Q: The target is an endoribonuclease L-PSP family protein from Gammaproteobacteria; the sequence shown may be one domain of it. The binder is a nanobody, with residues numbered sequentially along the chain.
Target sequence: MTIKRIHPSERFCEISIYNGIAYFAGQVPEETLEKNAYEQTKEVLSLIDKLLAEIGSHKGNILNAQIFLADMQDYAQLNQAWDEWVDRSNPPSRATVEAKLAVPEWKVEIVITAAV
Starting nanobody: QVQLVESGGGLVQAGDSLRLSCAASGRTDSINNMAWFRQAPGKEREFVAAIKRSSDSTYYADSVRGRFTISKDNAKNTVNLRMNSLKSEDTAIYYCAASTSDRIYPLYLGGSADYWGQGTQVTVSS

The two are predicted to dock like this:
């Protein structure tokens, strides 16, 4: 088996790694459920940083970011947090779309892939 | 490892309140999240509420939001579920659950925990 799985549970794992590429579970806020999209995005990005560090990678190795917003009116708040955080020398490719998320308090969910 | 013991279940009437308690013992220093699940006859076990041990962040299923309150006492390694405005649909075996993960969403979305209690019956009559 050449696939490495980080933090597995019965239904899914946090990260799958294959051929030097890490595929992350969607990252969602847990501590900022009552806060706006700016604060929720800051939390989600910090969780991404923590997971990247666990696998010996960093934000400059992110290949792609798929962003889901519960409400597209939050696009500016998303970008405020993103622009404060992103590695401007190594930005990932990115898409942002509106979607109904699994938990009503979630304003943002981010799925990344990264090189390891 | 970790033992979870629920208490406080019983028979109540619709509209009543009930308080469940779960005591954790053993190697509890590794527990980061605690939760309540329930299983009604003929149904799958479903998430009810969860709380992070390190913060006061709480999470609720839509069916109980506004009626149930989860709380903790870290000094006693307990988690409580105060259930107000009980309905017949709340009739189930209630299970305490605990997780060692830093993340709570595997409990919430995945229905997965490292430790489970034996369950306590709650019956709500009309």
């Amino acid at each position: 088996m050449t696939i490495k799985r980080i933090h597995p549970s019965e239904r899914f794992c946090e990260i799958s790694i294959y051929n030097g590429i890490a595929y992350f579970a969607g990252q969602v806020p847990e501590e900022t459920l009552e806060k706006n999209a700016y604060e929720q995005t800051k939390e989600v990005l910090s969780l991404i940083d923590k997971l990247l560090a666990e696998i010996g990678s960093h934000k400059g190795n992110i290949l792609n970011a798929q962003i889901f917003l519960a409400d597209m009116q939050d696009y500016a708040q998303l970008n405020q947090a993103w622009d404060e955080w992103v590695d401007r020398s190594n930005p990932p490719s990115r898409a942002t779309v509106e979607a109904k998320l699994a938990v009503p308090e979630w304003k943002v969910e981010i799925v990344i892939t990264a090189a390891v | 490892q970790v033992q979870l013991v629920e208490s406080g279940g019983g028979l109540v009437q619709a509209g009543d309140s009930l308080r469940l308690s779960c005591a954790a013992s053993g190697r509890t220093d590794s527990i980061n999240n605690m939760a309540w699940f329930r299983q009604a006859p003929g149904k799958e076990r479903e998430f009810v509420a969860a709380i992070k041990r390190s913060s006061d962040s709480t999470y609720y299923a839509d069916s109980v939001r506004g009626r149930f309150t989860i709380s903790k006492d870290n000094a006693k390694n307990t988690v409580n579920l105060r259930m107000n405005s009980l309905k017949s649909e709340d009739t189930a075996i209630y299970y305490c659950a605990a997780s060692t993960s830093d993340r709570i969403y595997p409990l919430y979305l995945g229905g997965s925990a490292d430790y489970w209690g034996q369950g306590t019956q709650v019956t709500v009559s009309s």
Where on the target does the nanobody sit?

A: Mostly on loops. The site includes the target's H7 to F12, the stretch from A25 to L33, and A102 to W106, with strand residue E14 and helix residue L47 alongside. It mixes acids (E14, E30, E31) with hydrophobic residues (F12, L33, V103, W106). In the starting model, the nanobody's CDR2 lies near E30 and E31, while its long CDR3 reaches across the rest. The structures are modelled, and every verdict on binding comes from a computed judgement of the interface, not a measurement.

Q: Start with R103 in CDR3. Should the R103->T variant be considered a downgrade from the reference?

A: Yes, a predicted downgrade, and a large one. In the reference, binder R103 forms salt bridges with target E14 and E30, hydrogen-bonds to Q27 and the backbone of V28, and packs against E30 and L47. The model gives no reliable placement for T103. Threonine is short and uncharged, so it probably cannot replace arginine between two acids. The reference keeps R103.

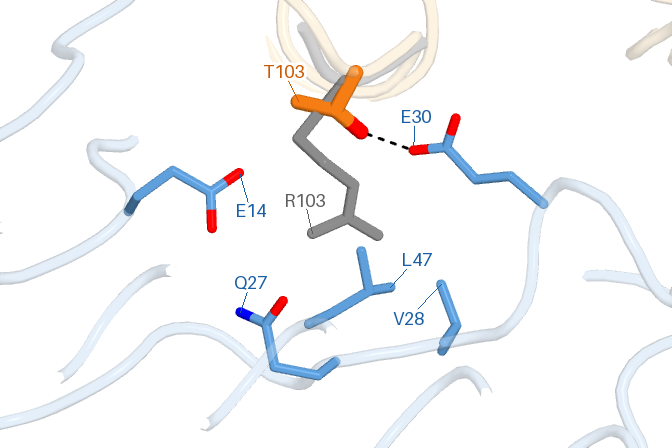
Close-up of R103->T, with the old side chain in gray, the new one in orange and target residues E14, Q27, V28, E30 and L47 in blue. Throughout, dashed lines are the polar contacts of just the one model drawn; the description keeps to bonds found in a majority of the models.

Q: If we make Y105->F, also in CDR3, do we lose affinity?

A: No, predicted affinity is about the same. Binder Y105 packs on target F12 and E14, hydrogen-bonds to E14, and makes a backbone hydrogen bond to E30. F105 keeps that backbone bond but loses the one to E14, and packs on V28, E30 and W106 instead. The retained aromatic ring may offset the missing hydroxyl in this setting. The edit is not carried forward.

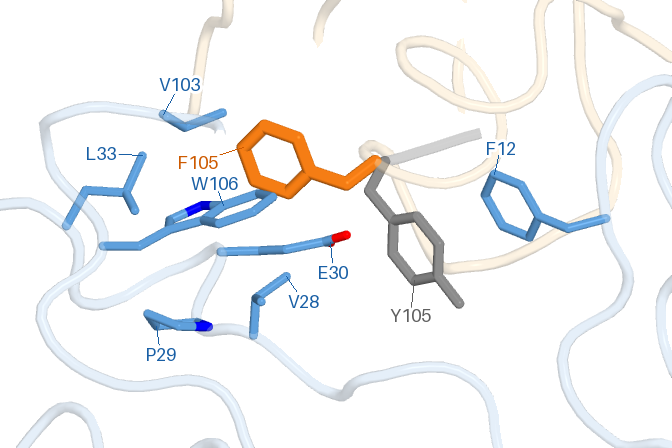
Close-up of Y105->F with target residues including F12, V28, E30 and W106.

Q: Does Y59->D, in CDR2, favour binding or disfavour it?

A: It disfavours it strongly, by prediction. Binder Y59 hydrogen-bonds to the backbone of target E30 and packs on L33. D59 has no dependable modelled position. A likely problem is charge: aspartate puts a negative group near E30 and E31, and gives up the aromatic ring. Y59 stays.

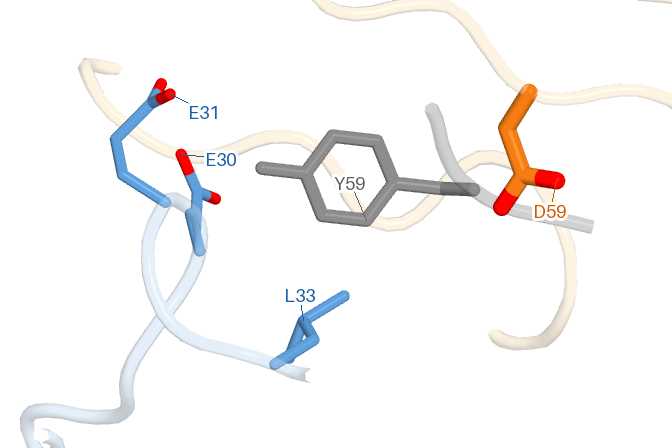
Close-up of Y59->D with target residues E30, E31 and L33.

Q: Does the S57->V, Y59->H variant, with both edits in CDR2, represent an improvement in binding to the target?

A: Yes, a predicted improvement. Binder S57 hydrogen-bonds to target E31; V57 packs on E31 instead. Y59's contacts with E30 and L33 give way to H59 packing on V103. Elsewhere, binder Y108 gains packing on W106, while K52 no longer packs on E31. The added hydrophobic contact may help, but the two edits come together and neither can be credited alone. Both carry forward, so the reference now has V57 and H59.

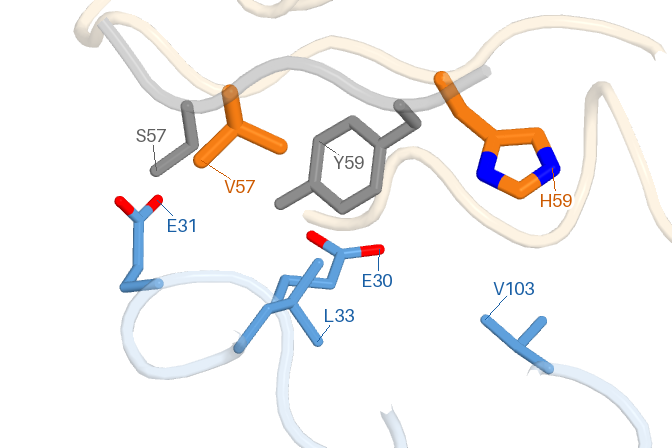
Close-up of S57->V and Y59->H with target residues E30, E31, L33 and V103.

Q: Predict the outcome of Y105->R on complex formation with the target.

A: It is predicted to leave complex formation about where it was. In the current reference, binder Y105 packs on target F12 and V28, hydrogen-bonds to E14, and bonds to E30 through its backbone. R105 still packs on F12, forms a salt bridge with E14 and hydrogen-bonds to the backbone of G26, but loses the E30 bond. Binder R103 gains a salt bridge with E14 and loses its bond to the V28 backbone; H59 stops packing on V103. Arginine's charge suits E14, and these gains and losses may roughly cancel. Y105 stays.

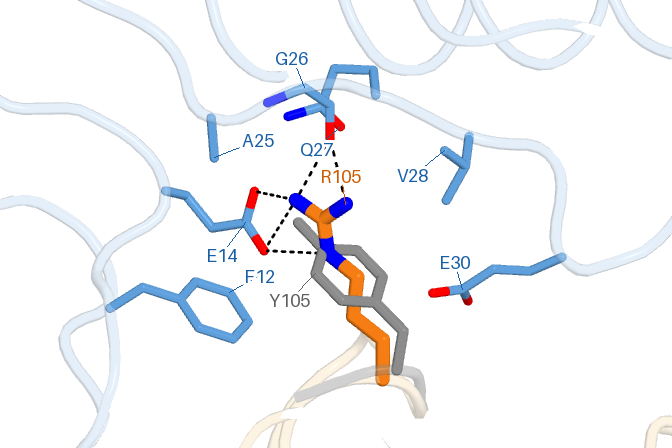
Close-up of Y105->R with target residues including F12, E14, G26, V28 and E30.

Q: We would like to know whether the D102->L, G110->F variant, with both edits in CDR3, is a downgrade from the reference.

A: No, essentially a lateral move in the predictions. Binder D102 has a salt bridge with target K50 but also sits near the like-charged E54. L102 packs on H7 and E14 instead. G110 makes only slight contact with R11 and F12, and F110 finds no lasting contact. The whole pose shifts: binder R103 gains F12, E14 and the G26 backbone but loses its bond to Q27, K52 loses its salt bridge with E31, and H59 loses V103. With so much moving, the contacts do not isolate either edit's effect. Neither is kept.

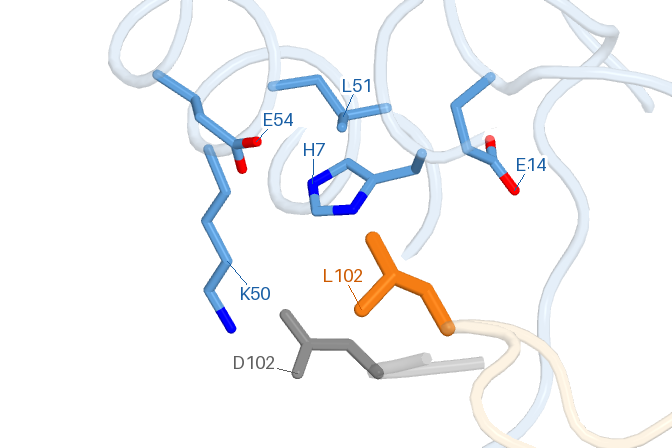
Close-up of D102->L with target residues H7, E14, K50, L51 and E54.

Q: If we make L109->M in CDR3, do we lose affinity?

A: No, predicted affinity is essentially kept. Binder L109 makes a backbone hydrogen bond to target R11 and packs on F12 and W106. M109 does all of that and also touches A102. Both side chains are hydrophobic and similar in size, which plausibly explains the small effect. L109 remains.

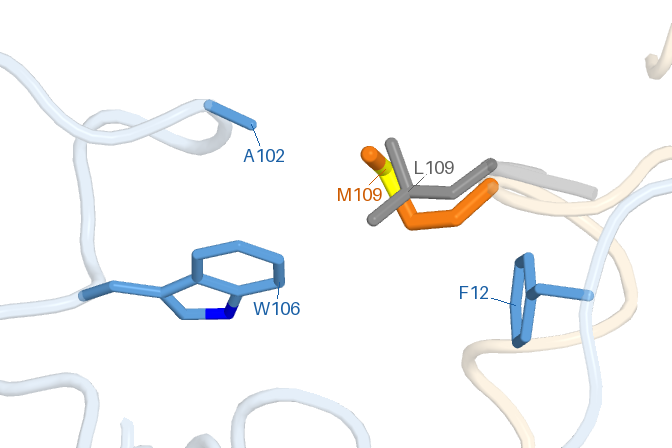
Close-up of L109->M with target residues F12, A102 and W106.

Q: Does G110->A, in CDR3, favour binding or disfavour it?

A: It disfavours it, with a large predicted loss. Binder G110 only grazes target R11 and F12, and A110 cannot be placed with confidence. The contacts do not explain the drop. Added size alone is a poor explanation, since the much larger F110 was tolerated alongside D102->L. G110 stays.

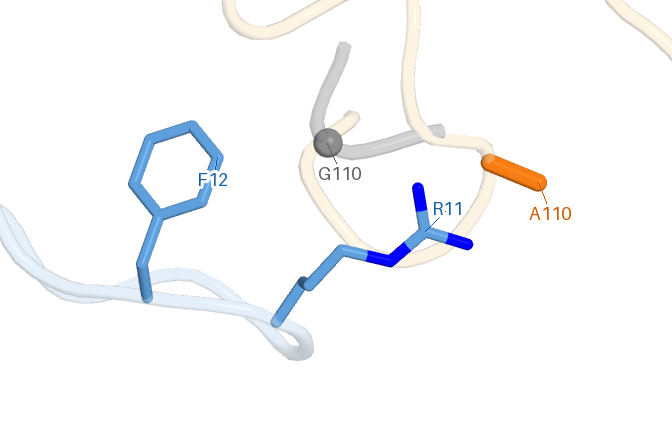
Close-up of G110->A, laid onto the earlier design's pose, with target residues R11 and F12.

Q: Does the P106->F variant, another CDR3 edit, represent an improvement in binding to the target?

A: Yes, a predicted improvement, and this edit stands alone. Binder P106 has only a slight contact with target F12. F106 packs on S9, F12 and E14, and binder R103 gains a salt bridge with E14. The larger aromatic side chain probably fills space that proline leaves unused. F106 joins V57 and H59 in the reference.

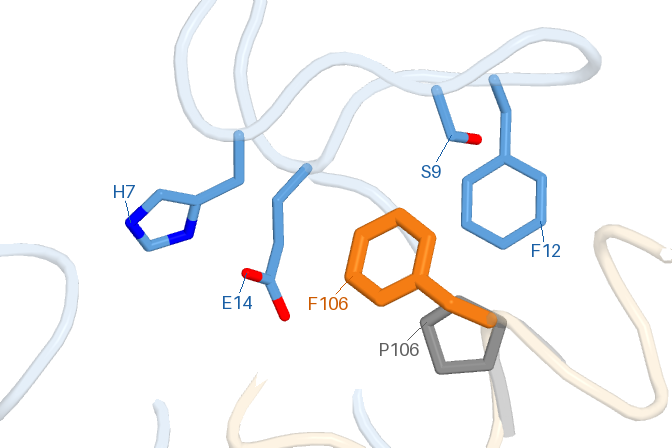
Close-up of P106->F with target residues H7, S9, F12 and E14.

Q: Predict the outcome of F106->W with G110->D on complex formation with the target.

A: Complex formation is predicted to be strongly disfavoured. W106 in the binder still packs on target S9 and F12 but loses E14. D110 gains a salt bridge with R11, as opposite charges allow. Meanwhile binder R103 loses its salt bridge with E30 and its bond to the V28 backbone; Y105 trades F12 for W106, and L109 gains V103. Losing the R103 to E30 contact may outweigh the new salt bridge, though the paired edits cannot be separated. The reference is unchanged.

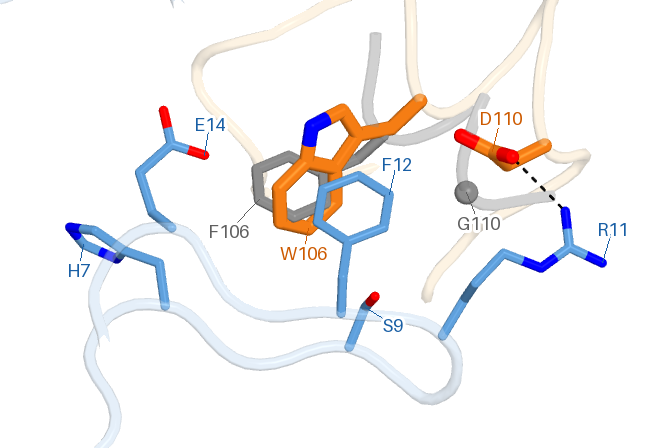
Close-up of F106->W and G110->D with target residues H7, S9, R11, F12 and E14.

Q: Should the S55->I, S112->F variant, one edit in CDR2 and one in CDR3, be considered a downgrade from the reference?

A: Yes, a large predicted downgrade. Binder S55 hydrogen-bonds to target E31, whereas I55 merely packs on it. S112 packs on E10, and F112 adds S9. Binder K52 also loses its salt bridge with E31. Isoleucine's side chain cannot hydrogen-bond to the acid, which may contribute, but the share of each edit is unknown. Both serines stay.

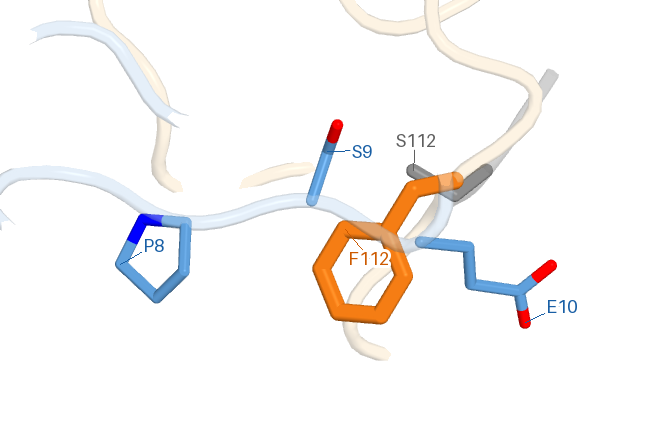
Close-up of S112->F with target residues P8, S9 and E10.

Q: If we make Y105->W and L109->M together, do we lose affinity?

A: Yes, predicted affinity falls plainly. Binder W105 keeps packing on target F12 and V28, adds W106, and retains the backbone bond to E30, but loses Y105's hydrogen bond to E14. M109 keeps L109's contacts with R11, F12 and W106. The lost E14 bond is a possible cause; L109->M was neutral alone, but in an earlier reference. Neither edit is kept.

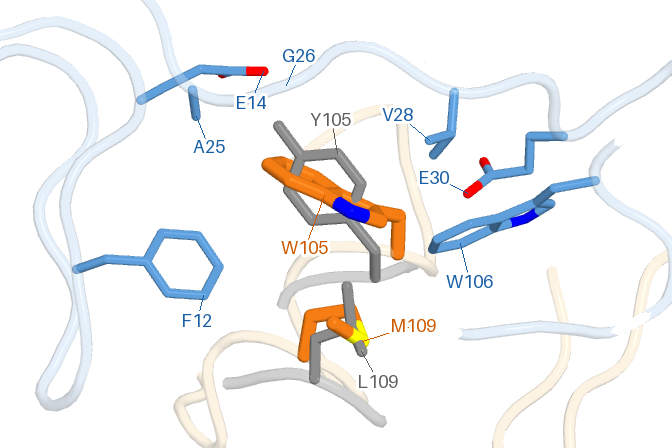
Close-up of Y105->W and L109->M with target residues including F12, E14, V28, E30 and W106.

Q: Y105->F again, now with F106 beside it: does it favour binding or disfavour it?

A: It disfavours it, and the predicted loss is large. F105 keeps packing on target F12 and the backbone bond to E30, but loses the hydrogen bond to E14 and the packing on V28. Binder S55 also loses its bond to E31. The missing hydroxyl accounts for the lost E14 bond, yet the same edit was neutral in the starting design. The contacts do not show why the cost depends on context. Y105 stays.

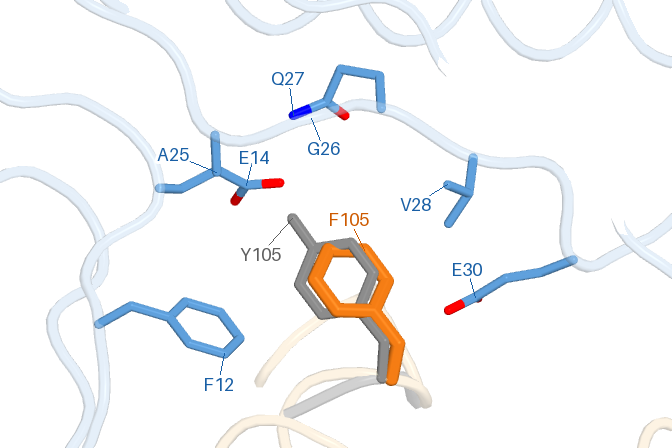
Close-up of Y105->F in the later reference, with target residues including F12, E14, V28 and E30.

Q: Does the F106->Y, G110->S variant represent an improvement in binding to the target?

A: No, a plain predicted regression. Y106 in the binder keeps packing on target S9, F12 and E14, adds H7, and hydrogen-bonds to E14 and to the backbones of H7 and E14. S110 packs on F12. The one listed loss is binder L109's packing on W106. More contacts do not bring a better prediction here, and the contacts do not settle why. F106 and G110 remain.

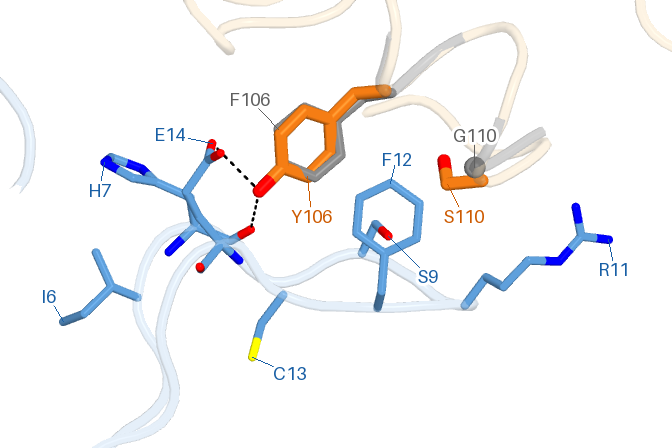
Close-up of F106->Y and G110->S with target residues including H7, S9, F12 and E14.

Q: Predict the outcome of I104->H with Y108->E, both in CDR3, on complex formation with the target.

A: Complex formation is predicted to be strongly disfavoured. Binder I104 packs on target E30 and bonds to it through its backbone, while Y108 packs on V103 and W106. Neither replacement has a trustworthy modelled position. Glutamate's charge is a poor match for the hydrophobic V103 and W106, though the histidine may share the blame. Both original residues stay.

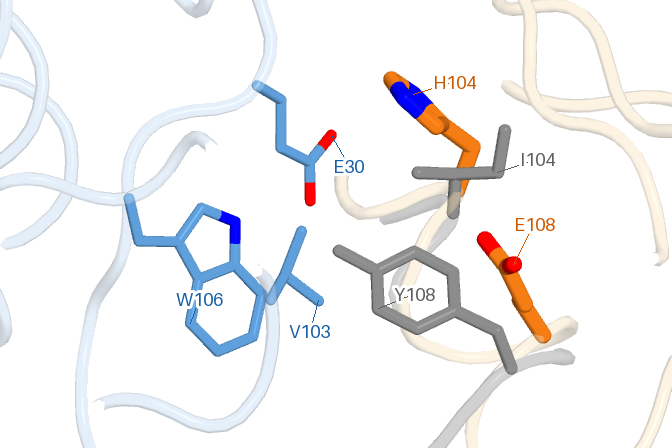
Close-up of I104->H and Y108->E with target residues E30, V103 and W106.

Q: We would like to know whether Y105->R with L109->W is a downgrade from the reference.

A: Yes, by a large predicted margin. R105 in the binder packs on target F12 and E30, forms a salt bridge with E14, bonds to the G26 backbone and keeps the backbone bond to E30. W109 packs on F12, A102, V103 and W106 but loses L109's backbone bond to R11. That loss may matter, but the pair hides each edit's share. The reference stands.

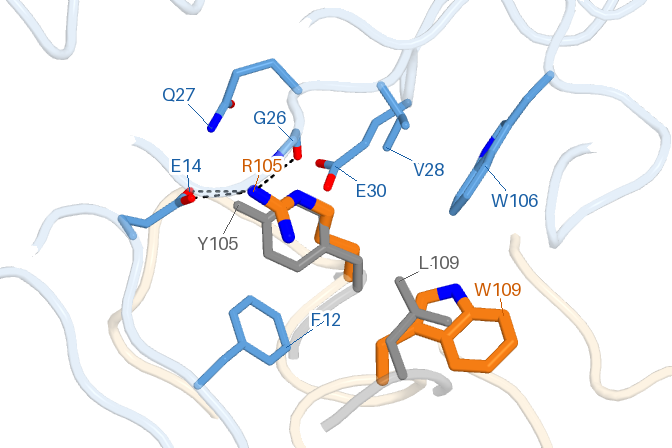
Close-up of Y105->R and L109->W with target residues including F12, E14, G26, E30 and W106.

Q: If we make H59->Y, restoring the original CDR2 residue, together with Y108->L in CDR3, do we lose affinity?

A: No, we are predicted to gain it. Binder H59 packs only on target V103; Y59 packs on E30, L33 and V103 and hydrogen-bonds to the E30 backbone. L108 keeps Y108's packing on W106 but drops V103. Binder V57 gains L33, while R103 loses the V28 backbone, L109 loses F12 and S112 loses E10. Tyrosine's broader contacts may outweigh those losses, but the edits are not separated. Both carry forward.

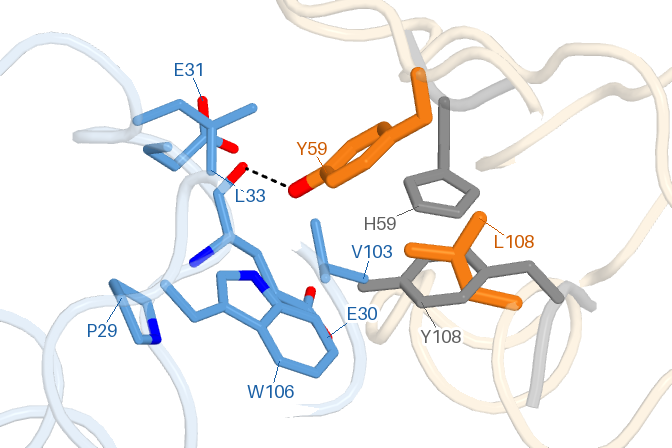
Close-up of H59->Y and Y108->L with target residues including E30, L33, V103 and W106.

Q: Does S54->G with Y59->V, both in CDR2, favour binding or disfavour it?

A: It disfavours it, with a large predicted loss. Binder S54 has only a slight contact with target E31, and G54 has no lasting one. V59 loses all of Y59's contacts with E30, L33 and V103. Binder V57 trades L33 for E30, R103 regains the V28 backbone but loses L47, and Y105 trades F12 for E30. Valine has neither tyrosine's ring nor its hydroxyl, a likely part of the loss, though S54->G is not isolated. Neither edit is kept.

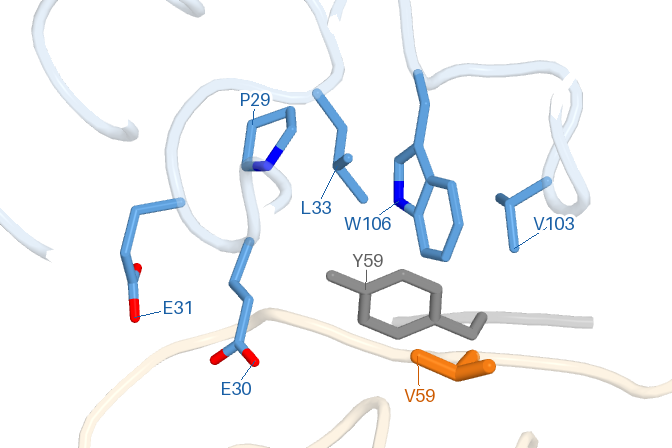
Close-up of Y59->V with target residues including E30, E31, L33 and V103.

Q: Which design is the overall best, and how does it differ from the start?

A: It is the reference with V57, F106 and L108, and with Y59 restored. It is predicted to bind far better than the starting design.
Final nanobody: QVQLVESGGGLVQAGDSLRLSCAASGRTDSINNMAWFRQAPGKEREFVAAIKRSSDVTYYADSVRGRFTISKDNAKNTVNLRMNSLKSEDTAIYYCAASTSDRIYFLLLGGSADYWGQGTQVTVSS

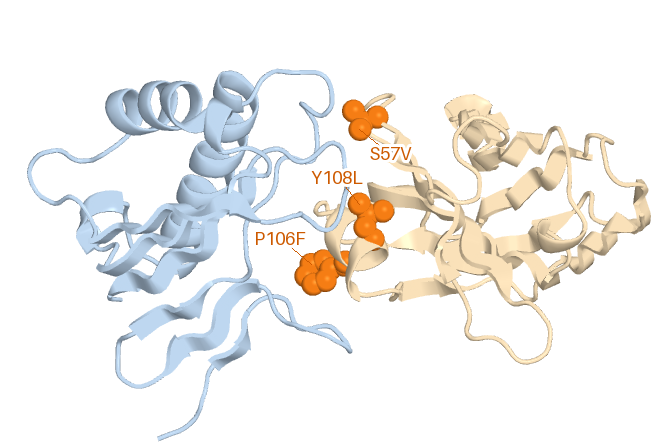
The whole final complex, with the target in pale blue, the binder in pale orange and the side chains that differ from the start as orange spheres.

Q: What does this target want from a binder?

A: The predictions favor a positive charge facing its acids. Binder R103 bridges E14 and E30, and its swap to threonine is costly on its own. K52, never edited here, bridges E30 and E31.

In CDR2, an aromatic residue at 59 looks best: tyrosine and histidine both appear in improved designs, while aspartate and valine fare badly. V57 and S55 are worth keeping, though their evidence comes from paired edits.

In CDR3, F106 has the clearest support, improving the prediction alone. Tyrosine or tryptophan there did worse, but only alongside changes at G110. Keep Y105 with F106: phenylalanine was neutral before F106 arrived and costly after. A hydrophobic residue suits 108 against W106, and leucine or methionine seems to suit 109.

Avoid a negative charge at 59 and probably at 108. Leave G110 alone, since alanine there is costly for reasons the contacts do not show. Finally, do not just count contacts: some variants gain several and are still predicted to bind worse.